# A helical minibinder against flagellar protein FlbD

The target, FlbD from Micrococcales (possibly one domain of it): MIVVTRLDGRHFAVNPDLIERIFESPDTTLVMADGARFIVTEAMVEVIEKIAHFRARVISIAYNDDDEGATTRTSPRLSIIHPTGPAGGATTGGH

The starting design, a minibinder of 93 residues: GPAERARRYAEESIITMRLRGEQLLDAARDVHPNAPRSARYAARRLRGFRGAARRNGLSERQVEEVYRITERIYNRTMAEYRRILAANRAAAQ

Here is the predicted structure of the unmutated complex.
């Protein structure tokens, strides 16, 4: 989930996996997979950054779950930046 | 191409004015203290529409056509907004 802001300043959470399209004309509008549309105060680039940070956090949590008992901060885990490439298009890779 | 992008911007501009209106009316019905902020925002977007549309490739004919549509949406929204505010004041007395 990412937190975005209504024009009146109230916040709401949206699942970024359900965002089909974002347009900025000139307001940022999120078009959801089900056709719902939400105008938000954030610039499109800010929404994109929020999505990127959310995905990075999900990846970070996944690595820390494997290693919670060891107090190492620099887990020797291999990089999975390439695997599925859900971000990067790796494994099953919908090919 | 450029003409398709301009048409898409025109369509999206109408959608966004409708969405601005919906959020304003929701805030007004909720008696939200930031409803006036939302109203000012919508007014600012209408005022800036022509410049933004030209920068996004609309012809002068398209600019005026879409402006008239968005202005109509804005005016209808503001009329309803004022009705809600009046009802809110009456209820508070």
């Amino acid at each position: 989930m990412i937190v975005v802001t209504r024009l009146d300043g109230r916040h709401f959470a949206v699942n970024p996996d359900l965002i089909e399209r974002i347009f900025e004309s000139p307001d940022t509008t999120l078009v959801m997979a089900d056709g719902a549309r939400f105008i938000v105060t954030e610039a499109m680039v800010e929404v994109i950054e929020k999505i990127a940070h959310f995905r990075a956090r999900v990846i970070s949590i996944a690595y820390n779950d494997d290693d919670e008992g060891a107090t190492t901060r620099t887990s020797p885990r291999l990089s999975i930046i390439h695997p599925t490439g859900p971000a990067g298009g790796a494994t099953t890779g919908g090919h | 191409g450029p003409a398709e992008r301009a048409r898409r911007y025109a369509e999206e501009s109408i959608i966004t004015m409708r969405l601005r209106g919906e959020q304003l009316l929701d805030a007004a019905r909720d008696v939200h203290p930031n409803a006036p902020r939302s109203a000012r925002y919508a007014a600012r977007r209408l005022r800036g529409f022509r410049g933004a549309a030209r920068r996004n490739g609309l012809s002068e004919r398209q600019v005026e056509e879409v402006y008239r549509i968005t202005e109509r949406i804005y005016n209808r929204t503001m009329a309803e907004y004022r009705r809600i505010l009046a009802a809110n004041r009456a209820a508070a007395q």

The site on FlbD spans strands, which carry R6, R10, R21, F23, T29, R37 and I39, and two loops, one with L7 and D8 and the other with S25, P26 and D27. It therefore mixes arginines, aspartates and hydrophobic side chains. The binder faces it with helices 1 and 2.

All structures and outcomes here are computational predictions, and none has been confirmed by experiment. Each candidate is made from the running best, initially the starting design, and compared with it.

## Helix 3, helix 2 and the target's D8 loop

The first candidate carries Y67A, and the modelled interface deteriorates sharply. Binder Y67, in helix 3, has no consistent contact with the target, yet the alanine variant cannot be placed reliably. Contacts do not explain this; perhaps the ring supports the binder's own fold.

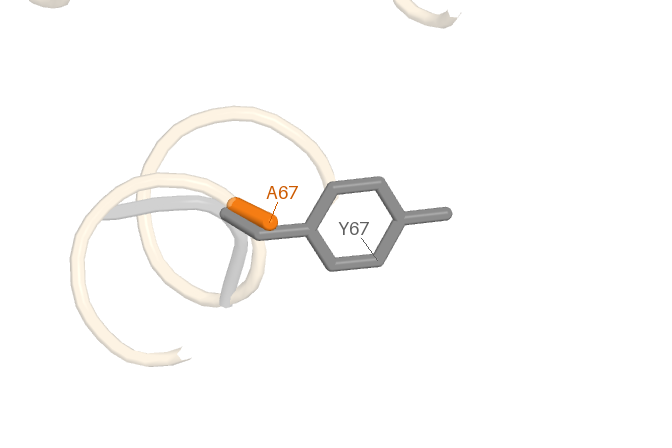
Y67A is overlaid on the earlier design's pose, with the old side chain gray and the new one orange; target residues, blue in close-ups, are too distant to be drawn. These views use one predicted model apiece and draw its polar contacts as dashes; the text follows the consensus of the predictions, so the two can differ.

With N34L and R37A together, the modelled interaction gets weaker. In helix 2, binder N34 rests against target D8 and hydrogen-bonds to its backbone, while binder R37 only grazes target L7, D8 and G9. The variant's position is uncertain. Leucine cannot form that hydrogen bond, but either change could be responsible.

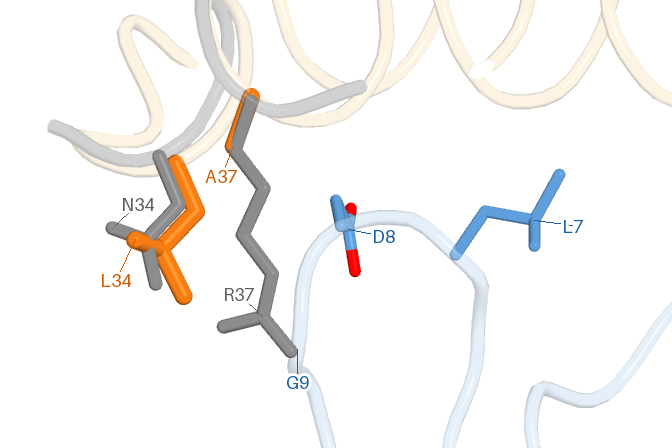
N34L and R37A are shown beside target L7, D8 and G9.

## Helix 1 opposite target F23 and D27

E12Y makes the modelled interaction much weaker. Binder E12 forms a salt bridge with target R21, lies against F23 and hydrogen-bonds to S25. With tyrosine, no dependable arrangement emerges, suggesting that a bulky, neutral ring is a poor substitute for the carboxylate.

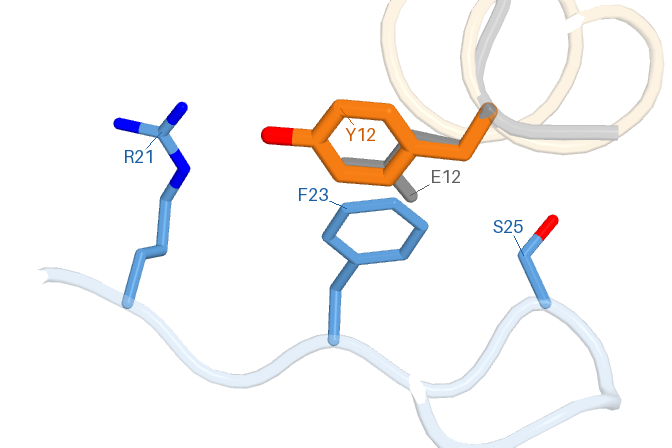
E12Y is shown with target R21, F23 and S25.

The next candidate carries R20Y, and the modelled interface improves. Binder R20 touches target L7 and pairs with the charge of D27. Tyrosine keeps the L7 contact, hydrogen-bonds to D27 and also reaches target I39, so it may suit both its polar and nonpolar neighbours. Among shifts elsewhere, binder E12 gains a salt bridge to target R37 and loses its hydrogen bond to S25. R20Y is carried forward.

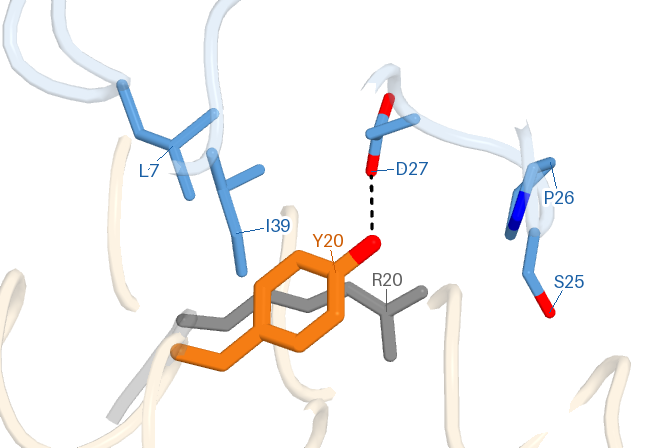
R20Y is shown among target L7, S25, P26, D27 and I39.

E12N leaves the modelled interaction weaker. In the running best, binder E12 forms salt bridges with target R21 and R37. Asparagine hydrogen-bonds to that R37 and touches target F23, which probably does not make up for the missing charge.

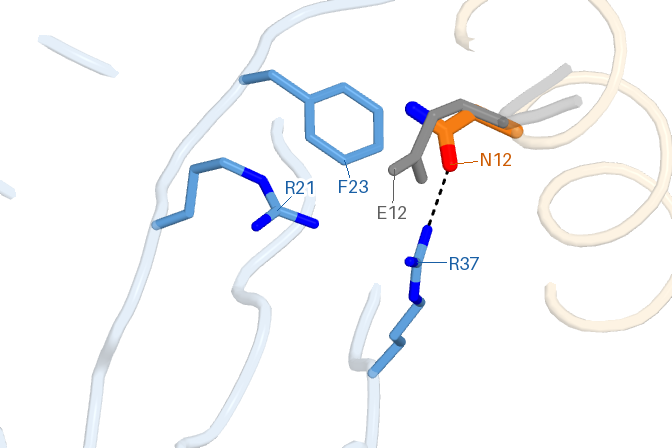
E12N is shown near target R21, F23 and R37.

With Y20I, the modelled interface deteriorates greatly. Binder Y20 contacts target L7, D27 and I39, whereas the isoleucine variant has no trustworthy placement. A branched hydrocarbon cannot hydrogen-bond to D27 and may fit awkwardly beside it.

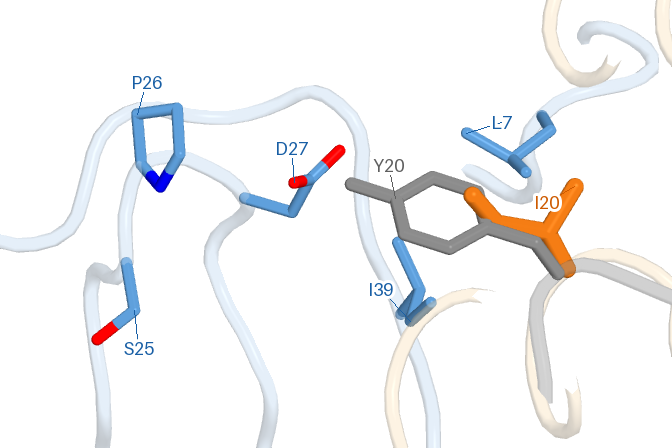
Y20I is shown with target L7, S25, P26, D27 and I39.

## Around the target's two loop aspartates

A27S and S38V come together, and the modelled interaction gets stronger. In helix 1, binder A27 simply rests on target D8; serine keeps that contact and adds a hydrogen bond. In helix 2, binder S38 touches target L7, while valine covers both L7 and D8. The hydroxyl and the fuller packing could each help, but their effects cannot be separated. Both changes join Y20 in the running best.

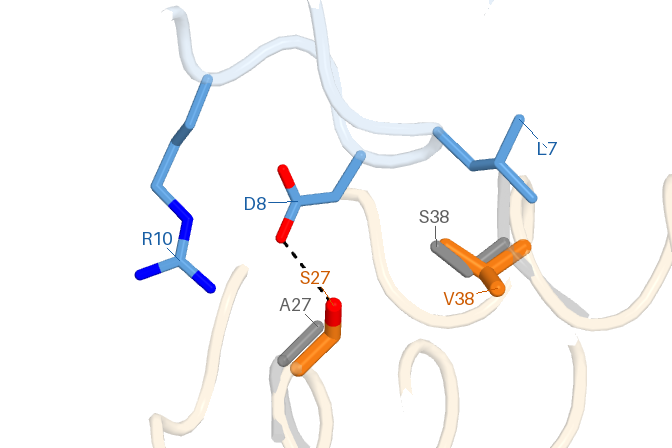
A27S and S38V are shown beside target L7, D8 and R10.

Combining I15E with Y41R makes the modelled interface deteriorate. Binder position 15, in helix 1, touches target R37 before and after, with no salt bridge from the new glutamate. In helix 2, binder Y41 lies against target L7 and D27; arginine keeps L7 and forms a salt bridge with D27. A new charge pair thus guarantees no net gain, although the cost cannot be assigned to either change.

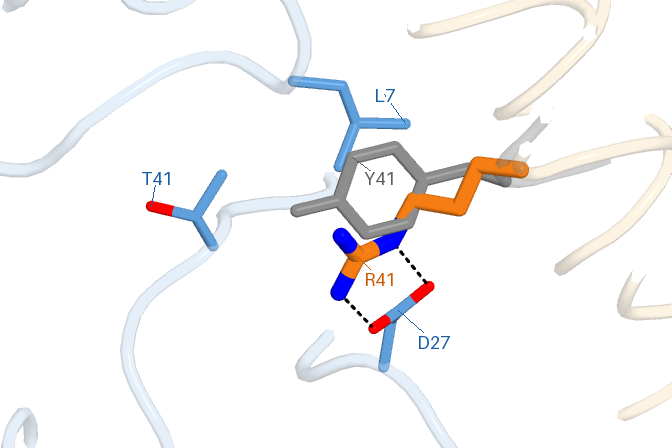
Y41R is shown with target L7, D27 and T41.

The modelled interaction is far weaker with S27K. Binder S27 hydrogen-bonds to target D8, and the lysine variant cannot be positioned with confidence. Although lysine could complement an aspartate, it may be too long here, or be repelled by target R6 and R10.

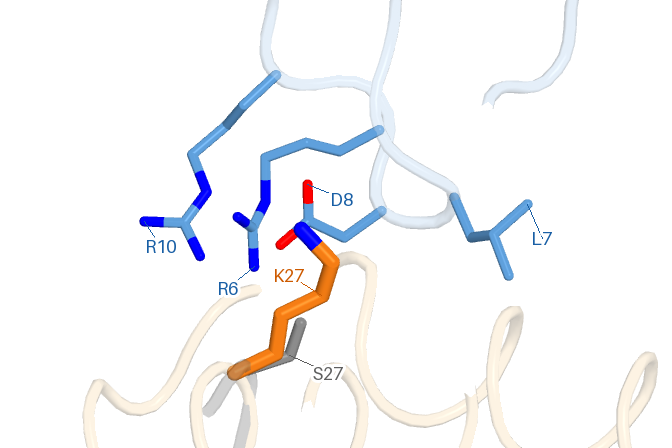
S27K is overlaid on the earlier design's pose, near target R6, L7, D8 and R10.

The pair Y20G and D26L weakens the modelled interaction. Glycine at binder position 20 loses the hydrogen bond to target D27 and hardly reaches L7 and I39. Binder position 26 only brushes target R6 with either side chain. Removing the ring, and putting flexible glycine in a helix, seems the likelier cause, but neither change is tested alone.

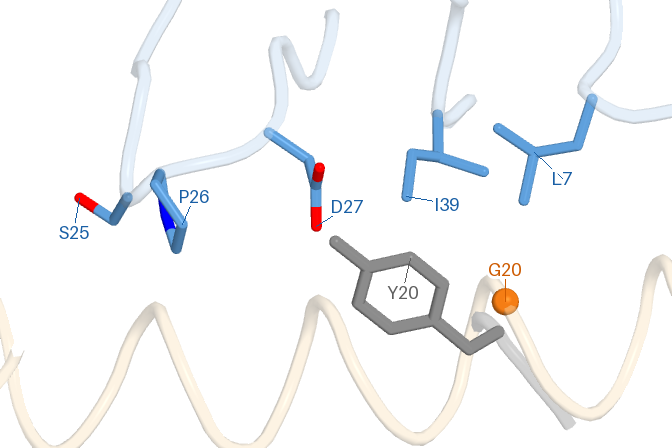
Y20G is shown among target L7, S25, P26, D27 and I39.

## Along the target from R21 to D27

When E12N is paired with T16S, the modelled interface stays about the same. Binder N12 keeps the contact with target F23 but loses the salt bridge to R21. Binder position 16 only skims the target before and after. Elsewhere, binder Y41 gains a hydrogen bond and R45 a salt bridge to target D27, possibly offsetting the losses. The contrast with E12N alone could reflect T16S or the different running best. Neither change is kept.

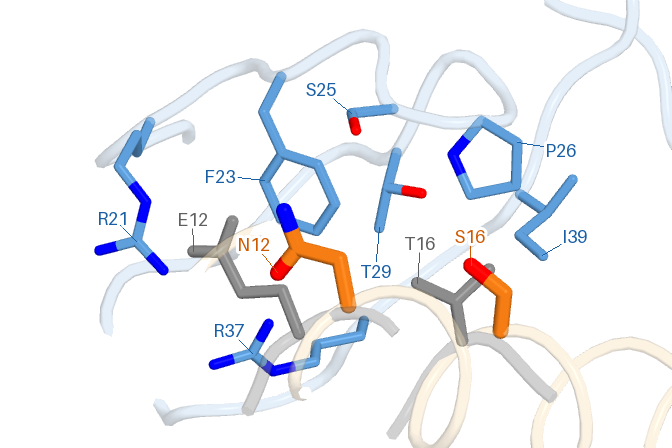
E12N and T16S are shown with target residues including R21, F23, S25 and I39.

Next comes Y20R, and the modelled interface improves. Arginine gives up tyrosine's contact with target I39, keeps L7 and replaces the hydrogen bond to D27 with a salt bridge. Binder Y9 and E12 engage target S25, while binder R45 releases it. This reverses the earlier order of the two residues: the preference may depend on binder S27 and V38, or partly reflect variation between predictions. R20 is carried forward.

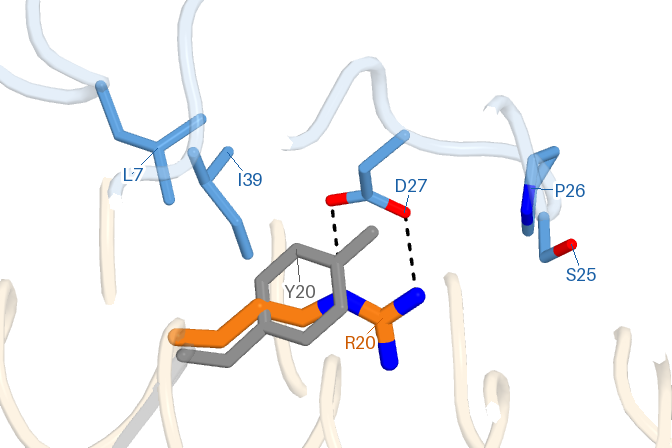
Y20R is shown beside target L7, S25, P26, D27 and I39.

E12I causes the modelled interface to deteriorate severely. Isoleucine still touches target F23, but the salt bridge to R21 and the hydrogen bond to S25 disappear, and binder Y9 and T16 lose contacts too. Taken with the tyrosine and asparagine variants, this suggests that position 12 needs a compact polar group, preferably an acidic one.

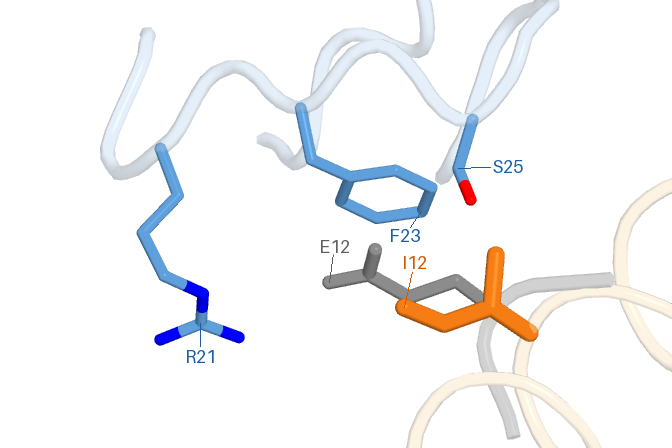
E12I is shown near target R21, F23 and S25.

## The target's loops and its I39 strand

With S27W, the modelled interaction gets much weaker. The serine that hydrogen-bonds to target D8 is gone, and no reliable complex is predicted. Since alanine and serine are accommodated here while lysine and tryptophan are not, limited space is a plausible reason.

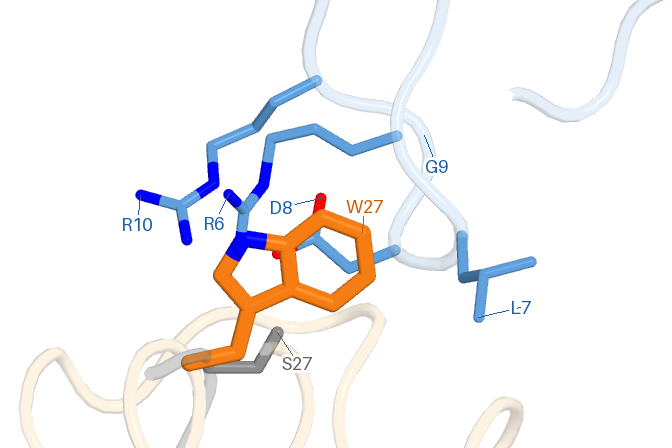
S27W is overlaid on the earlier design's pose, beside target R6, L7, D8, G9 and R10.

R45N weakens the modelled interaction by a wide margin. Binder R45, in helix 2, leans on target P26 and forms a salt bridge with D27. Asparagine scarcely reaches target S25 and P26, so both length and positive charge probably matter.

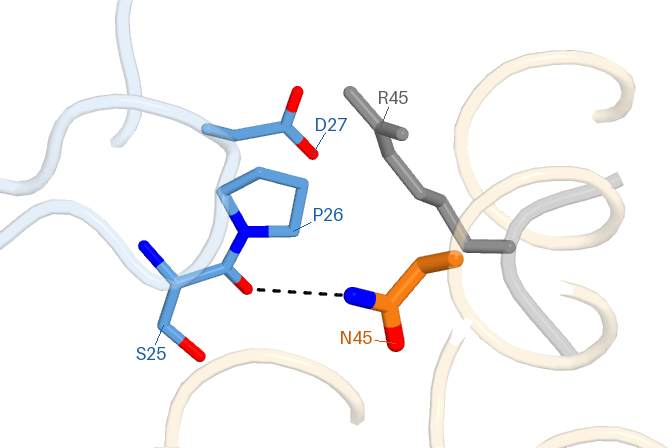
R45N is shown with target S25, P26 and D27.

Under L19E, the modelled interface deteriorates steeply. Binder L19, in helix 1, sits against target R37 and I39, whereas the glutamate variant's placement is unresolved. Despite the nearby arginine, burying a carboxylate against isoleucine is likely to be costly.

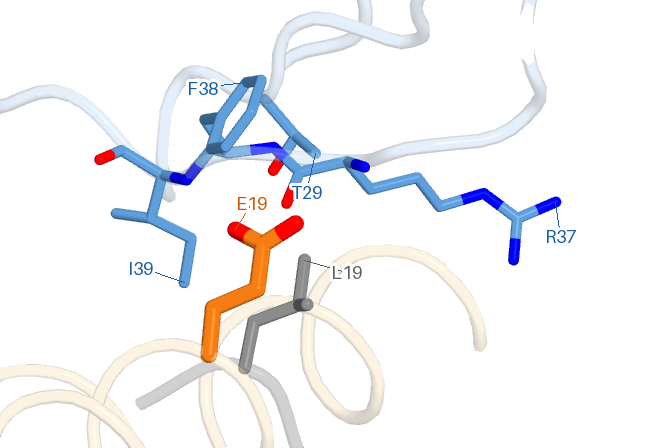
L19E is overlaid on the earlier design's pose, near target T29, R37, F38 and I39.

## The interface as a whole

The overall best design is the Y20R candidate: GPAERARRYAEESIITMRLRGEQLLDSARDVHPNAPRVARYAARRLRGFRGAARRNGLSERQVEEVYRITERIYNRTMAEYRRILAANRAAAQ

It differs from the start only by A27S and S38V, since position 20 is again arginine. Its modelled interaction is far stronger than that of the start, and its interface is predicted with confidence.

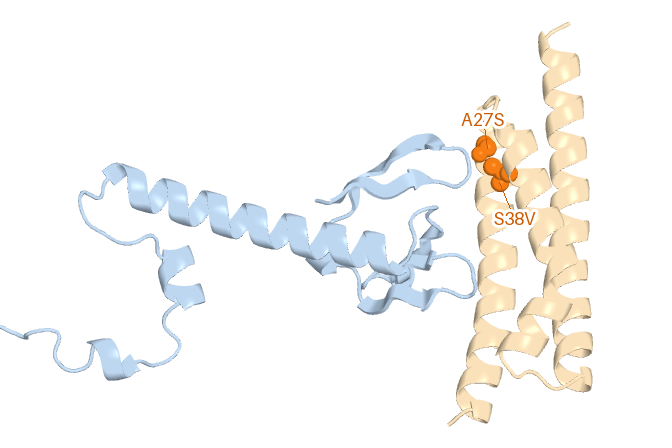
The whole final complex is shown with the target pale blue, the binder pale orange and the side chains from A27S and S38V as orange spheres.

The predictions favor a binder that meets this target's charges around a small hydrophobic patch. Binder E12 pairs with target R21, and binder R20 and R45 both pair with target D27. Tyrosine also serves at position 20, though arginine is preferred alongside S27 and V38. Binder L19 supplies nonpolar packing against target R37 and I39.

At the target's L7–D8 loop, the favored combination is a small serine at binder position 27 with valine at 38. Binder N34 and Y41 look worth keeping, although each is replaced only in a paired change. Binder Q23, D30 and H32 also make contacts but are never varied.

The predictions disfavor hydrophobic or aromatic residues at binder position 12, an acid at 19, isoleucine and possibly glycine at 20, large side chains at 27, and a short neutral one at 45. They also favor keeping binder Y67, even though it has no steady contact with the target.